Stepwise mutation of an antibody Fv against an Abi family protein

The target was an Abi family protein from Gemmatirosa kalamazoonensis, possibly a single domain of it.

Target sequence: MAELYIILHCYENSARRLIETVLSTSLGATWWEKAANTGMKAKYQDRRQKEQRQKWITPRGGSPLYYIDWGDLVALIRKHENEFLPFISDIKFVELRLEELERLRNIVAHHGVLPAEDDFQRVILSFRDWCRQVNP

Starting Fv, with VH and VL each numbered sequentially: VH: EVQLLESGGGLVQPGGSLRLSCAASGFTNRFYRMSWVRQAPGKGLEWVSAIPVSIGKPYYADSVKGRFTISRDNSKNTLYLQMNSLRAEDTAVYYCAKESPGELSLGFWGQGTLVTVSS VL: DIVMTQSPDSLAVSLGERATINCKSSQSLLTEDLEKNFLAWYQQKPGQPPKLLIYWASTLESGVPDRFSGSGSGTDFTLTISSLQAEDVAVYYCQQAYDDNYTFGQGTKVEIK

Structure prediction before any mutation:
Amino acid sequence: MAELYIILHCYENSARRLIETVLSTSLGATWWEKAANTGMKAKYQDRRQKEQRQKWITPRGGSPLYYIDWGDLVALIRKHENEFLPFISDIKFVELRLEELERLRNIVAHHGVLPAEDDFQRVILSFRDWCRQVNP
Amino acid sequence: EVQLLESGGGLVQPGGSLRLSCAASGFTNRFYRMSWVRQAPGKGLEWVSAIPVSIGKPYYADSVKGRFTISRDNSKNTLYLQMNSLRAEDTAVYYCAKESPGELSLGFWGQGTLVTVSS
Amino acid sequence: DIVMTQSPDSLAVSLGERATINCKSSQSLLTEDLEKNFLAWYQQKPGQPPKLLIYWASTLESGVPDRFSGSGSGTDFTLTISSLQAEDVAVYYCQQAYDDNYTFGQGTKVEIK
């Protein structure tokens, strides 16, 4: 279980790094204002303010991408596919892997389901395939 | 082992035209935002133009807008600056620079090529 | 365009002493949502192209000695050389990357006193 959590965390952060690198490279310093929709901006502002009111909690990160839902990350990639194409050999592969990762994350978050050994090996292989596809 | 090699500088009369080239090696140029930066003799740095990664339009400093055109040829991994209607104040060393993704900083520079505009 | 103003225009500092260069922008370079200042510092020695020292106002580029540091936020930025060495004699430029059209400061010449 602990190893799976580490792998999923690395996977999530790899996806966030990809999105930030691609969109900042394409849209410049103000990429968040240009790329995010109203719902994403509202989620970021609300969750950031709630976190700041709880001063004993370590902030999630310095990027809005830590404060939006996993589906929002997929939506950013889909909305801005043209900006991602130079960095990704197969955009459909990336989108499908992110959706698969969301399901695996939800399984782990529900506390009651330990993945089978075969499912754990699939996560490891999926992460290796991801790294090959998104290495900018 | 990133390398940028500028060429095409020289002496040209006012009103003339010149095309600068920047041959890139050690990276694929179309995946990066690229800039031209110039420096007049004894003066400071002046950013001239940038070409984005995506389908967005190139950017130009006001001093060159309408006269200069930045482009690239992906088959040759080469960046270009077409300079038309040249003026004496365009006399400078012209540097090609590669932007570092996410940082929005000019991490790698060529050695420059001198353009002299005089009668 | 965002105007970048450096001070002083030139600076003479004894070996081993601190050198401080200021840079002011005509508007804030802070993206509050990203919590980053898009400000870079460059070093240029005679006859050479510029070399990146610092990006995001305070992040040191790989291979740059740690006697160089950057600070500041918003409109006011500082490059500090904590103990000046002979090889640090150069012209230093700040540059904003907040706008799509980049601009440089006018430069600050650093010399040994």

Nothing was measured in the laboratory: the structures and all changes in binding are computed predictions.

Step 1. VH Pro53 was tried first, through the mutation Val53 to Pro in CDR-H2, and predicted affinity rose. The valine had rested against target Pro86, whereas the proline lay on target Thr25 and Ser26. VH Arg33 also gained a hydrogen bond to the backbone of target Thr25. Proline restricts the backbone while offering a compact nonpolar surface, so it may have settled the loop against this helix. The variant became the template.

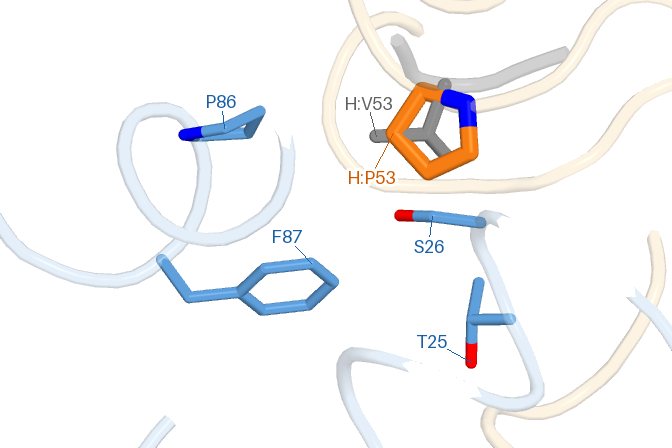
VH Val53 to Pro beside target Thr25, Ser26, Pro86 and Phe87, with the old side chain in gray, the new one in orange and target residues in blue. These views use one predicted model apiece and draw its polar contacts as dashes; the text follows the consensus of the predictions, so the two can differ.

Step 2. VH Arg33 to Ser in CDR-H1 was combined with VH Tyr59 to Asn in CDR-H2. Predicted affinity fell sharply, and the Fv could no longer be placed reliably on the target. Arg33 had supplied the hydrogen bond to target Thr25, while Tyr59 had only grazed target Lys34. Serine is probably too short to reach that backbone, although this pair could not separate the two effects. The template was kept.

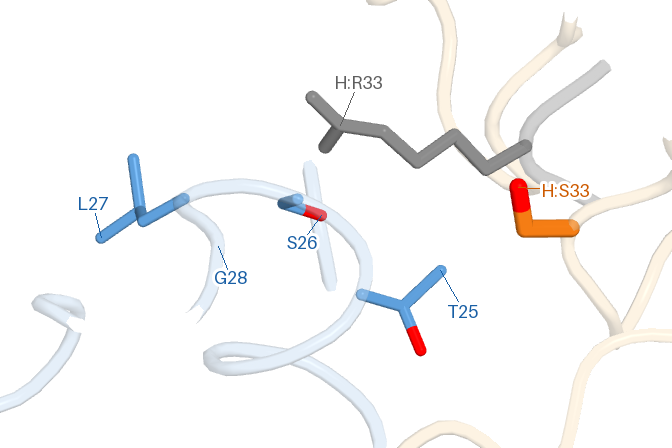
VH Arg33 to Ser near target Thr25, Ser26, Leu27 and Gly28.

Step 3. Pairing VH Tyr59 to Phe with VH Gly102 to Asp in CDR-H3 brought a steep fall in predicted affinity, with no dependable binding position. The first mutation merely removed a hydroxyl from a residue at the fringe of the interface. The second replaced a glycine that had been joined to target Thr25 by a backbone hydrogen bond. Aspartate would put a negative charge near target Glu20, making repulsion a plausible but untested cause. Neither mutation was retained.

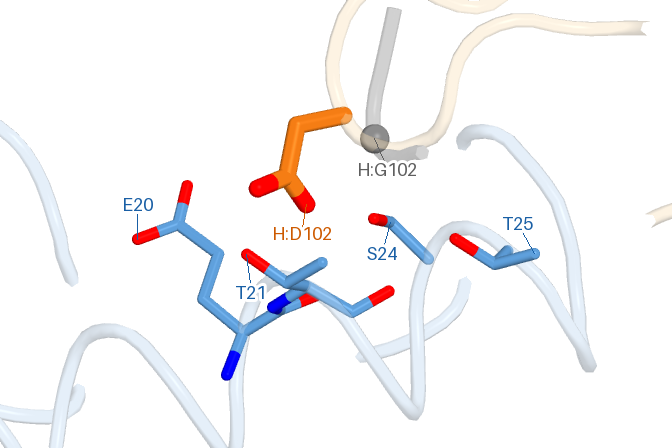
VH Gly102 to Asp, overlaid on the template's pose, with target Glu20, Thr21, Ser24 and Thr25.

Step 4. Three mutations came together: VH Pro52 to Val in CDR-H2, VH Pro101 to Gln in CDR-H3 and VL Asp33 to Glu in CDR-L1. Predicted affinity rose. Val52 kept the proline's contact with target Ser26. Gln101 packed against target Thr21, which the shorter proline had only brushed. VL Glu33 lay on target Trp32, Tyr44 and Pro64 as the aspartate had, though it sat close to the like charge of target Glu33. Nearby, VL Thr31 exchanged packing on target Ala29 for a hydrogen bond to its backbone. The closer fit at Thr21 and the new bond may both have helped, but no single mutation could be credited. All three entered the template.

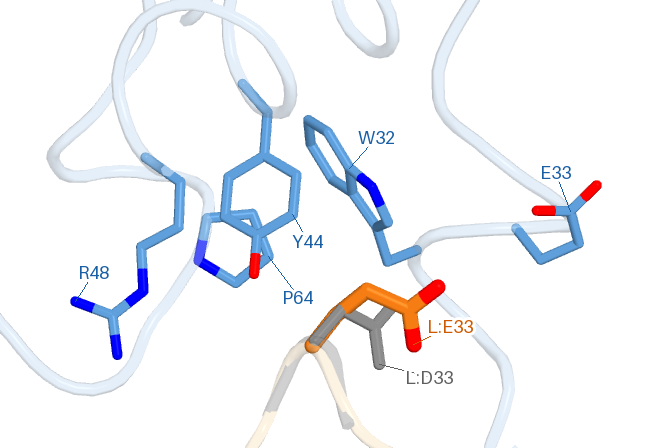
VL Asp33 to Glu with target Trp32, Glu33, Tyr44, Arg48 and Pro64.

Step 5. VH Arg33 to Ser was tried alone, and predicted affinity fell steeply. The model found no convincing arrangement of the complex, so this mutation was sufficient to do the damage. Arginine carries hydrogen bond donors at the end of a long side chain, and losing that reach to the target Thr25 backbone is the likely explanation. The template kept its arginine.

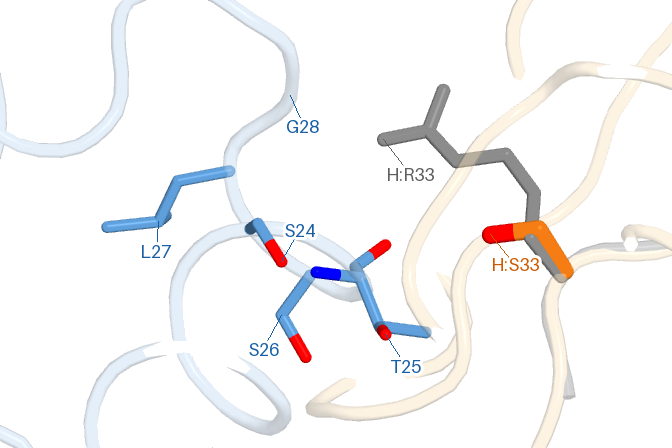
VH Arg33 to Ser, overlaid on the template's pose, beside target Ser24 through Gly28.

Step 6. With VH Arg30 to Ser, VH Arg33 to Phe and VL Leu34 to Pro, predicted affinity again fell a long way, leaving the docking uncertain. Arg30 had made only glancing contact with target Pro86, and Leu34 had packed against target Trp31 and Pro64. Phenylalanine has bulk but no side-chain donor to replace the bond from Arg33 to target Thr25. That loss might have been enough, although proline could also have distorted CDR-L1. The set was discarded.

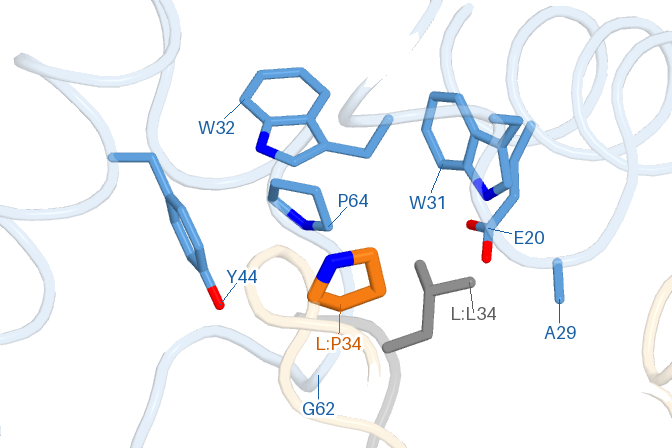
VL Leu34 to Pro among target Glu20, Ala29, Trp31, Trp32, Tyr44, Gly62 and Pro64.

Step 7. VH Pro53 to Glu and VH Leu104 to Pro together produced a large fall in predicted affinity, and no trustworthy complex emerged. In the template, Pro53 lay against target Thr25 and Phe87, an uncharged surface likely to suit glutamate poorly. Leu104, in CDR-H3, covered target Gly28 and Ala29, small residues that let a nonpolar side chain approach closely. Proline would shorten that reach and constrain the loop. Either mutation could have been responsible, and the template stood.

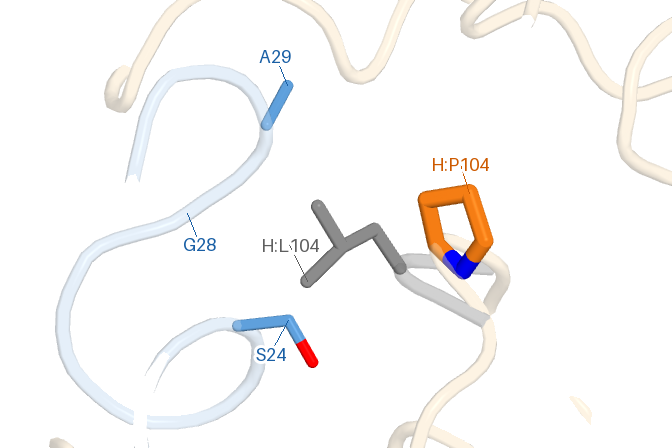
VH Leu104 to Pro, overlaid on the template's pose, with target Ser24, Gly28 and Ala29.

Step 8. VH Arg33 to Met was joined by VL Glu33 to Ser and, in CDR-L3, VL Ala97 to Leu. Predicted affinity fell heavily, and the Fv had no well-defined position. Methionine is long and flexible but cannot donate the bond to target Thr25. Serine would probably cover less of target Trp32, Tyr44 and Pro64, while leucine added bulk where alanine had just skimmed target Ala29. The result fitted a need for VH Arg33 without isolating it. None of these mutations was kept.

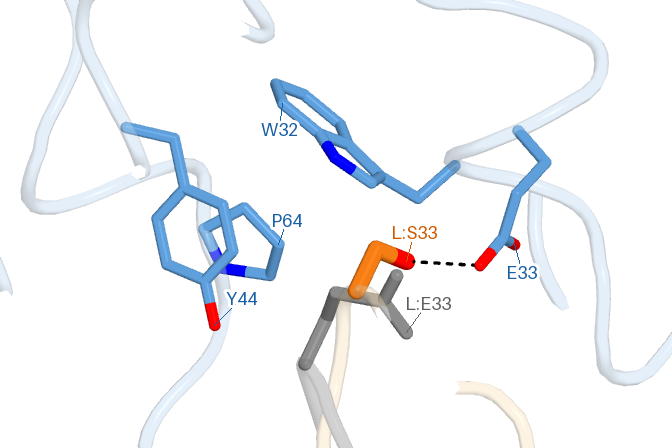
VL Glu33 to Ser facing target Trp32, Glu33, Tyr44 and Pro64.

Step 9. VH Gln101 to His left predicted affinity about level. Histidine preserved the packing on target Thr21 and extended to target Phe87, and VH Ser54 picked up a contact with target Pro86. The position evidently had room for a ring, but the added contacts brought no clear benefit. Gln101 stayed in the template.

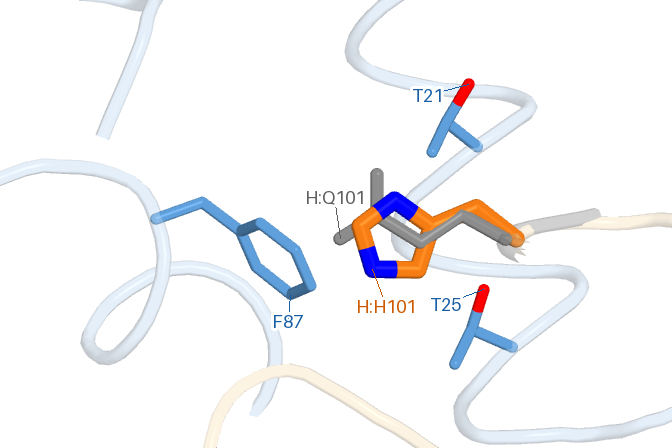
VH Gln101 to His with target Thr21, Thr25 and Phe87.

Step 10. After VL Leu34 to Val, predicted affinity was essentially unchanged. The shorter side chain still packed on target Trp31 but lost target Pro64, and VL Glu33 was no longer close to target Glu33. A small loss of packing may have offset relief from repulsion, or neither may have mattered much. The template remained as it was.

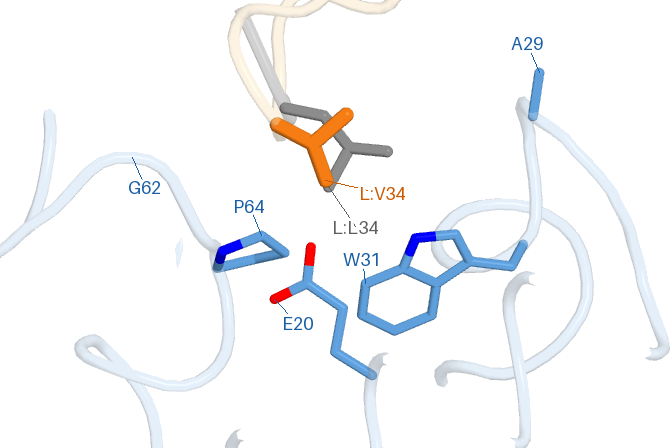
VL Leu34 to Val with target Glu20, Ala29, Trp31, Gly62 and Pro64.

Step 11. The mutations VH Arg33 to Ile and VH Leu104 to Ile caused predicted affinity to fall sharply, with no credible binding mode. Isoleucine at position 33 could not provide the side-chain bond to target Thr25. At position 104 it preserved nonpolar character, though branching nearer the backbone might alter the fit over target Gly28 and Ala29. Given step 5, losing arginine was the more likely cause. Both mutations were dropped.

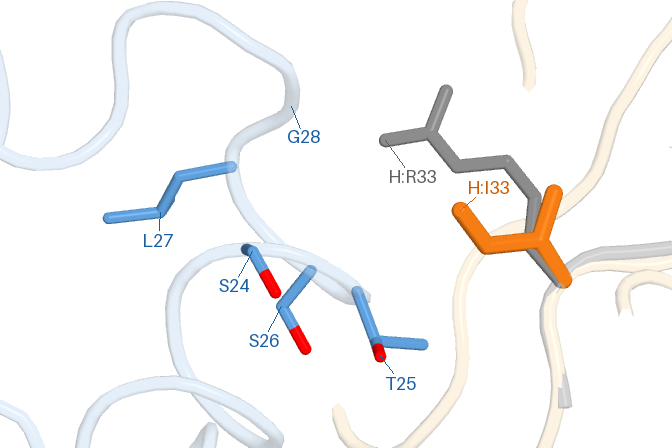
VH Arg33 to Ile, overlaid on the template's pose, beside target Ser24 through Gly28.

Step 12. VL Phe38 to Gln in CDR-L1 was tried with VL Tyr98 to Trp and VL Asp100 to Pro in CDR-L3, and predicted affinity fell. Gln38 and Trp98 maintained their predecessors' contacts with target Ala29 and Thr30, respectively. Pro100, having no charge, gave up the salt bridge to target Lys34 and scarcely reached it. VH Arg33 lost its hydrogen bond to target Thr25, and VL Thr31 reverted from bonding with target Ala29 to packing against it. These polar losses probably contributed, though the blame could not be divided among the mutations. The template was unchanged.

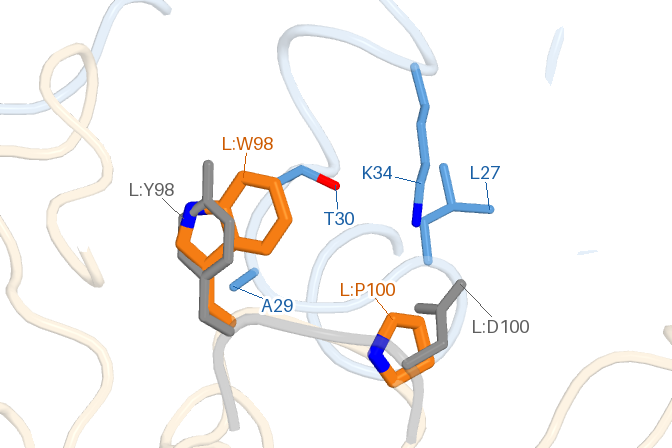
VL Tyr98 to Trp and VL Asp100 to Pro with target Leu27, Ala29, Thr30 and Lys34.

Step 13. When VH Phe31 to Thr in CDR-H1 was paired with VH Gly102 to Thr, predicted affinity rose. Phenylalanine had spanned target Pro86 and Phe87; threonine kept Phe87, and VH Arg30 now packed on Pro86. Thr102 rested against target Glu20 and Ser24, while backbone hydrogen bonding to target Thr25 passed from position 102 to VH Gln101. VL Leu34 lost its contact with target Pro64. A small, neutral side chain at 102 may have filled space without the repulsion suspected for aspartate, but its effect was not isolated. Both threonines joined the template.

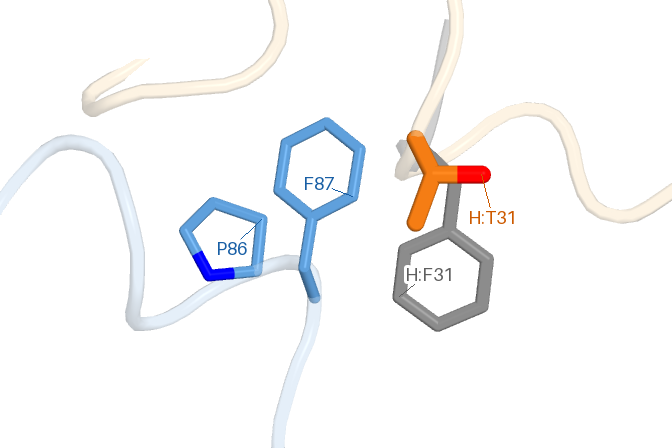
VH Phe31 to Thr beside target Pro86 and Phe87.

Step 14. VL Glu33 to Tyr made no appreciable difference to predicted affinity. Tyrosine kept the packing on target Trp32, Tyr44 and Pro64, added target Thr30, and hydrogen bonded to the backbone of target Ala29, Trp31 and Trp32. It also removed the charge near target Glu33, while VL Leu34 lost contact with target Trp31. The contacts looked favorable overall and did not explain the flat result. The mutation was not carried forward.

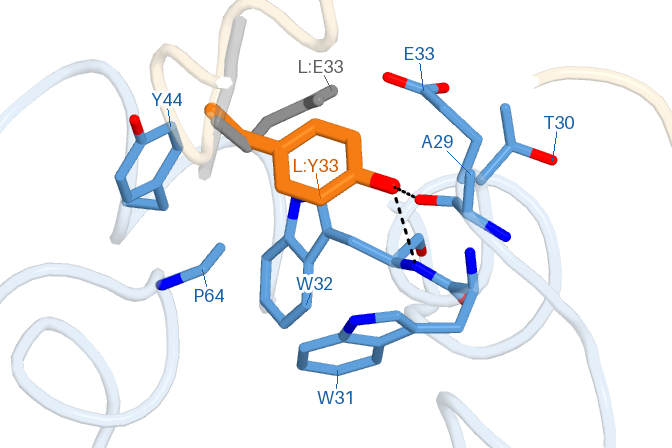
VL Glu33 to Tyr with target Ala29 through Glu33, Tyr44 and Pro64.

Step 15. With VL Leu34 to Thr, predicted affinity held steady. Leucine had packed on target Trp31 and Ser63, whereas threonine only lightly touched target Glu20, Trp31, Gly62 and Pro64. Together with the valine result, this suggested that close packing here contributed little. Leu34 was retained.

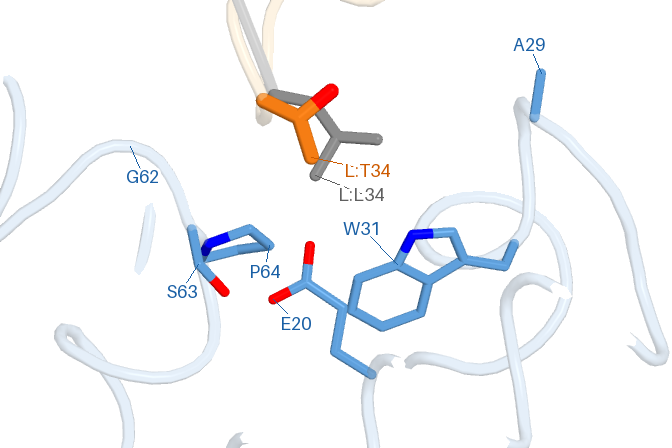
VL Leu34 to Thr with target Glu20, Ala29, Trp31, Gly62, Ser63 and Pro64.

The best design was the template from step 13. It carried VH Phe31 to Thr, Pro52 to Val, Val53 to Pro, Pro101 to Gln and Gly102 to Thr, along with VL Asp33 to Glu. Its predicted affinity was far above that of the starting Fv, although confidence in the modelled interface was only moderate.

Final sequence: VH: EVQLLESGGGLVQPGGSLRLSCAASGFTNRTYRMSWVRQAPGKGLEWVSAIVPSIGKPYYADSVKGRFTISRDNSKNTLYLQMNSLRAEDTAVYYCAKESQTELSLGFWGQGTLVTVSS VL: DIVMTQSPDSLAVSLGERATINCKSSQSLLTEELEKNFLAWYQQKPGQPPKLLIYWASTLESGVPDRFSGSGSGTDFTLTISSLQAEDVAVYYCQQAYDDNYTFGQGTKVEIK

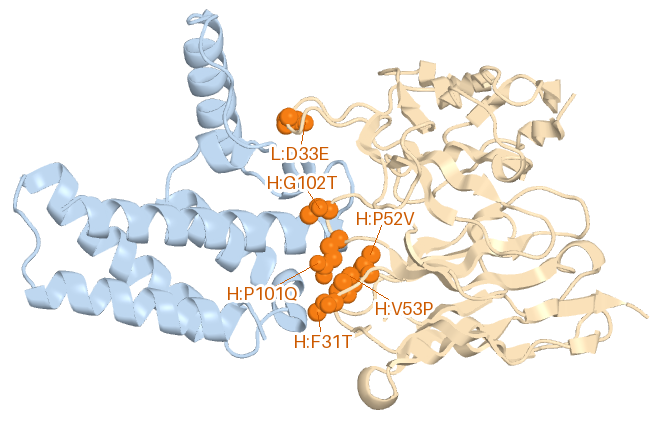
The final complex, with the target in pale blue, the Fv in pale orange and side chains that differ from the start as orange spheres.

For this target, the predictions favored a binder anchored on Thr25 and the loop just beyond it. The Thr25 backbone took hydrogen bonds from VH Arg33 and Gln101, and every variant lacking that arginine fared far worse. Proline was favored at VH 53, against target Thr25, Pro86 and Phe87. Small, neutral threonines at VH 31 and 102 were favored as a pair, facing target Phe87 and Glu20, respectively. The best design also kept nonpolar VH Leu104 over target Gly28 and Ala29, VL Thr31 bonded to target Ala29, and VL Phe38 and Tyr98 on target Ala29 and Thr30. Acidic VL Glu35 and Asp100 met target Arg48 and Lys34. None of these VL residues, nor Leu104, was tested alone.

There was more freedom at VH 101 (Gln or His), VL 33 (Glu or Tyr) and VL 34 (Leu, Val or Thr), where gaining or losing contacts barely moved predicted affinity. The predictions argued most clearly against replacing VH Arg33. On the weaker evidence of combined mutations, they also discouraged acidic side chains at VH 53 or 102, proline at VH 104, and giving up the salt bridge to target Lys34.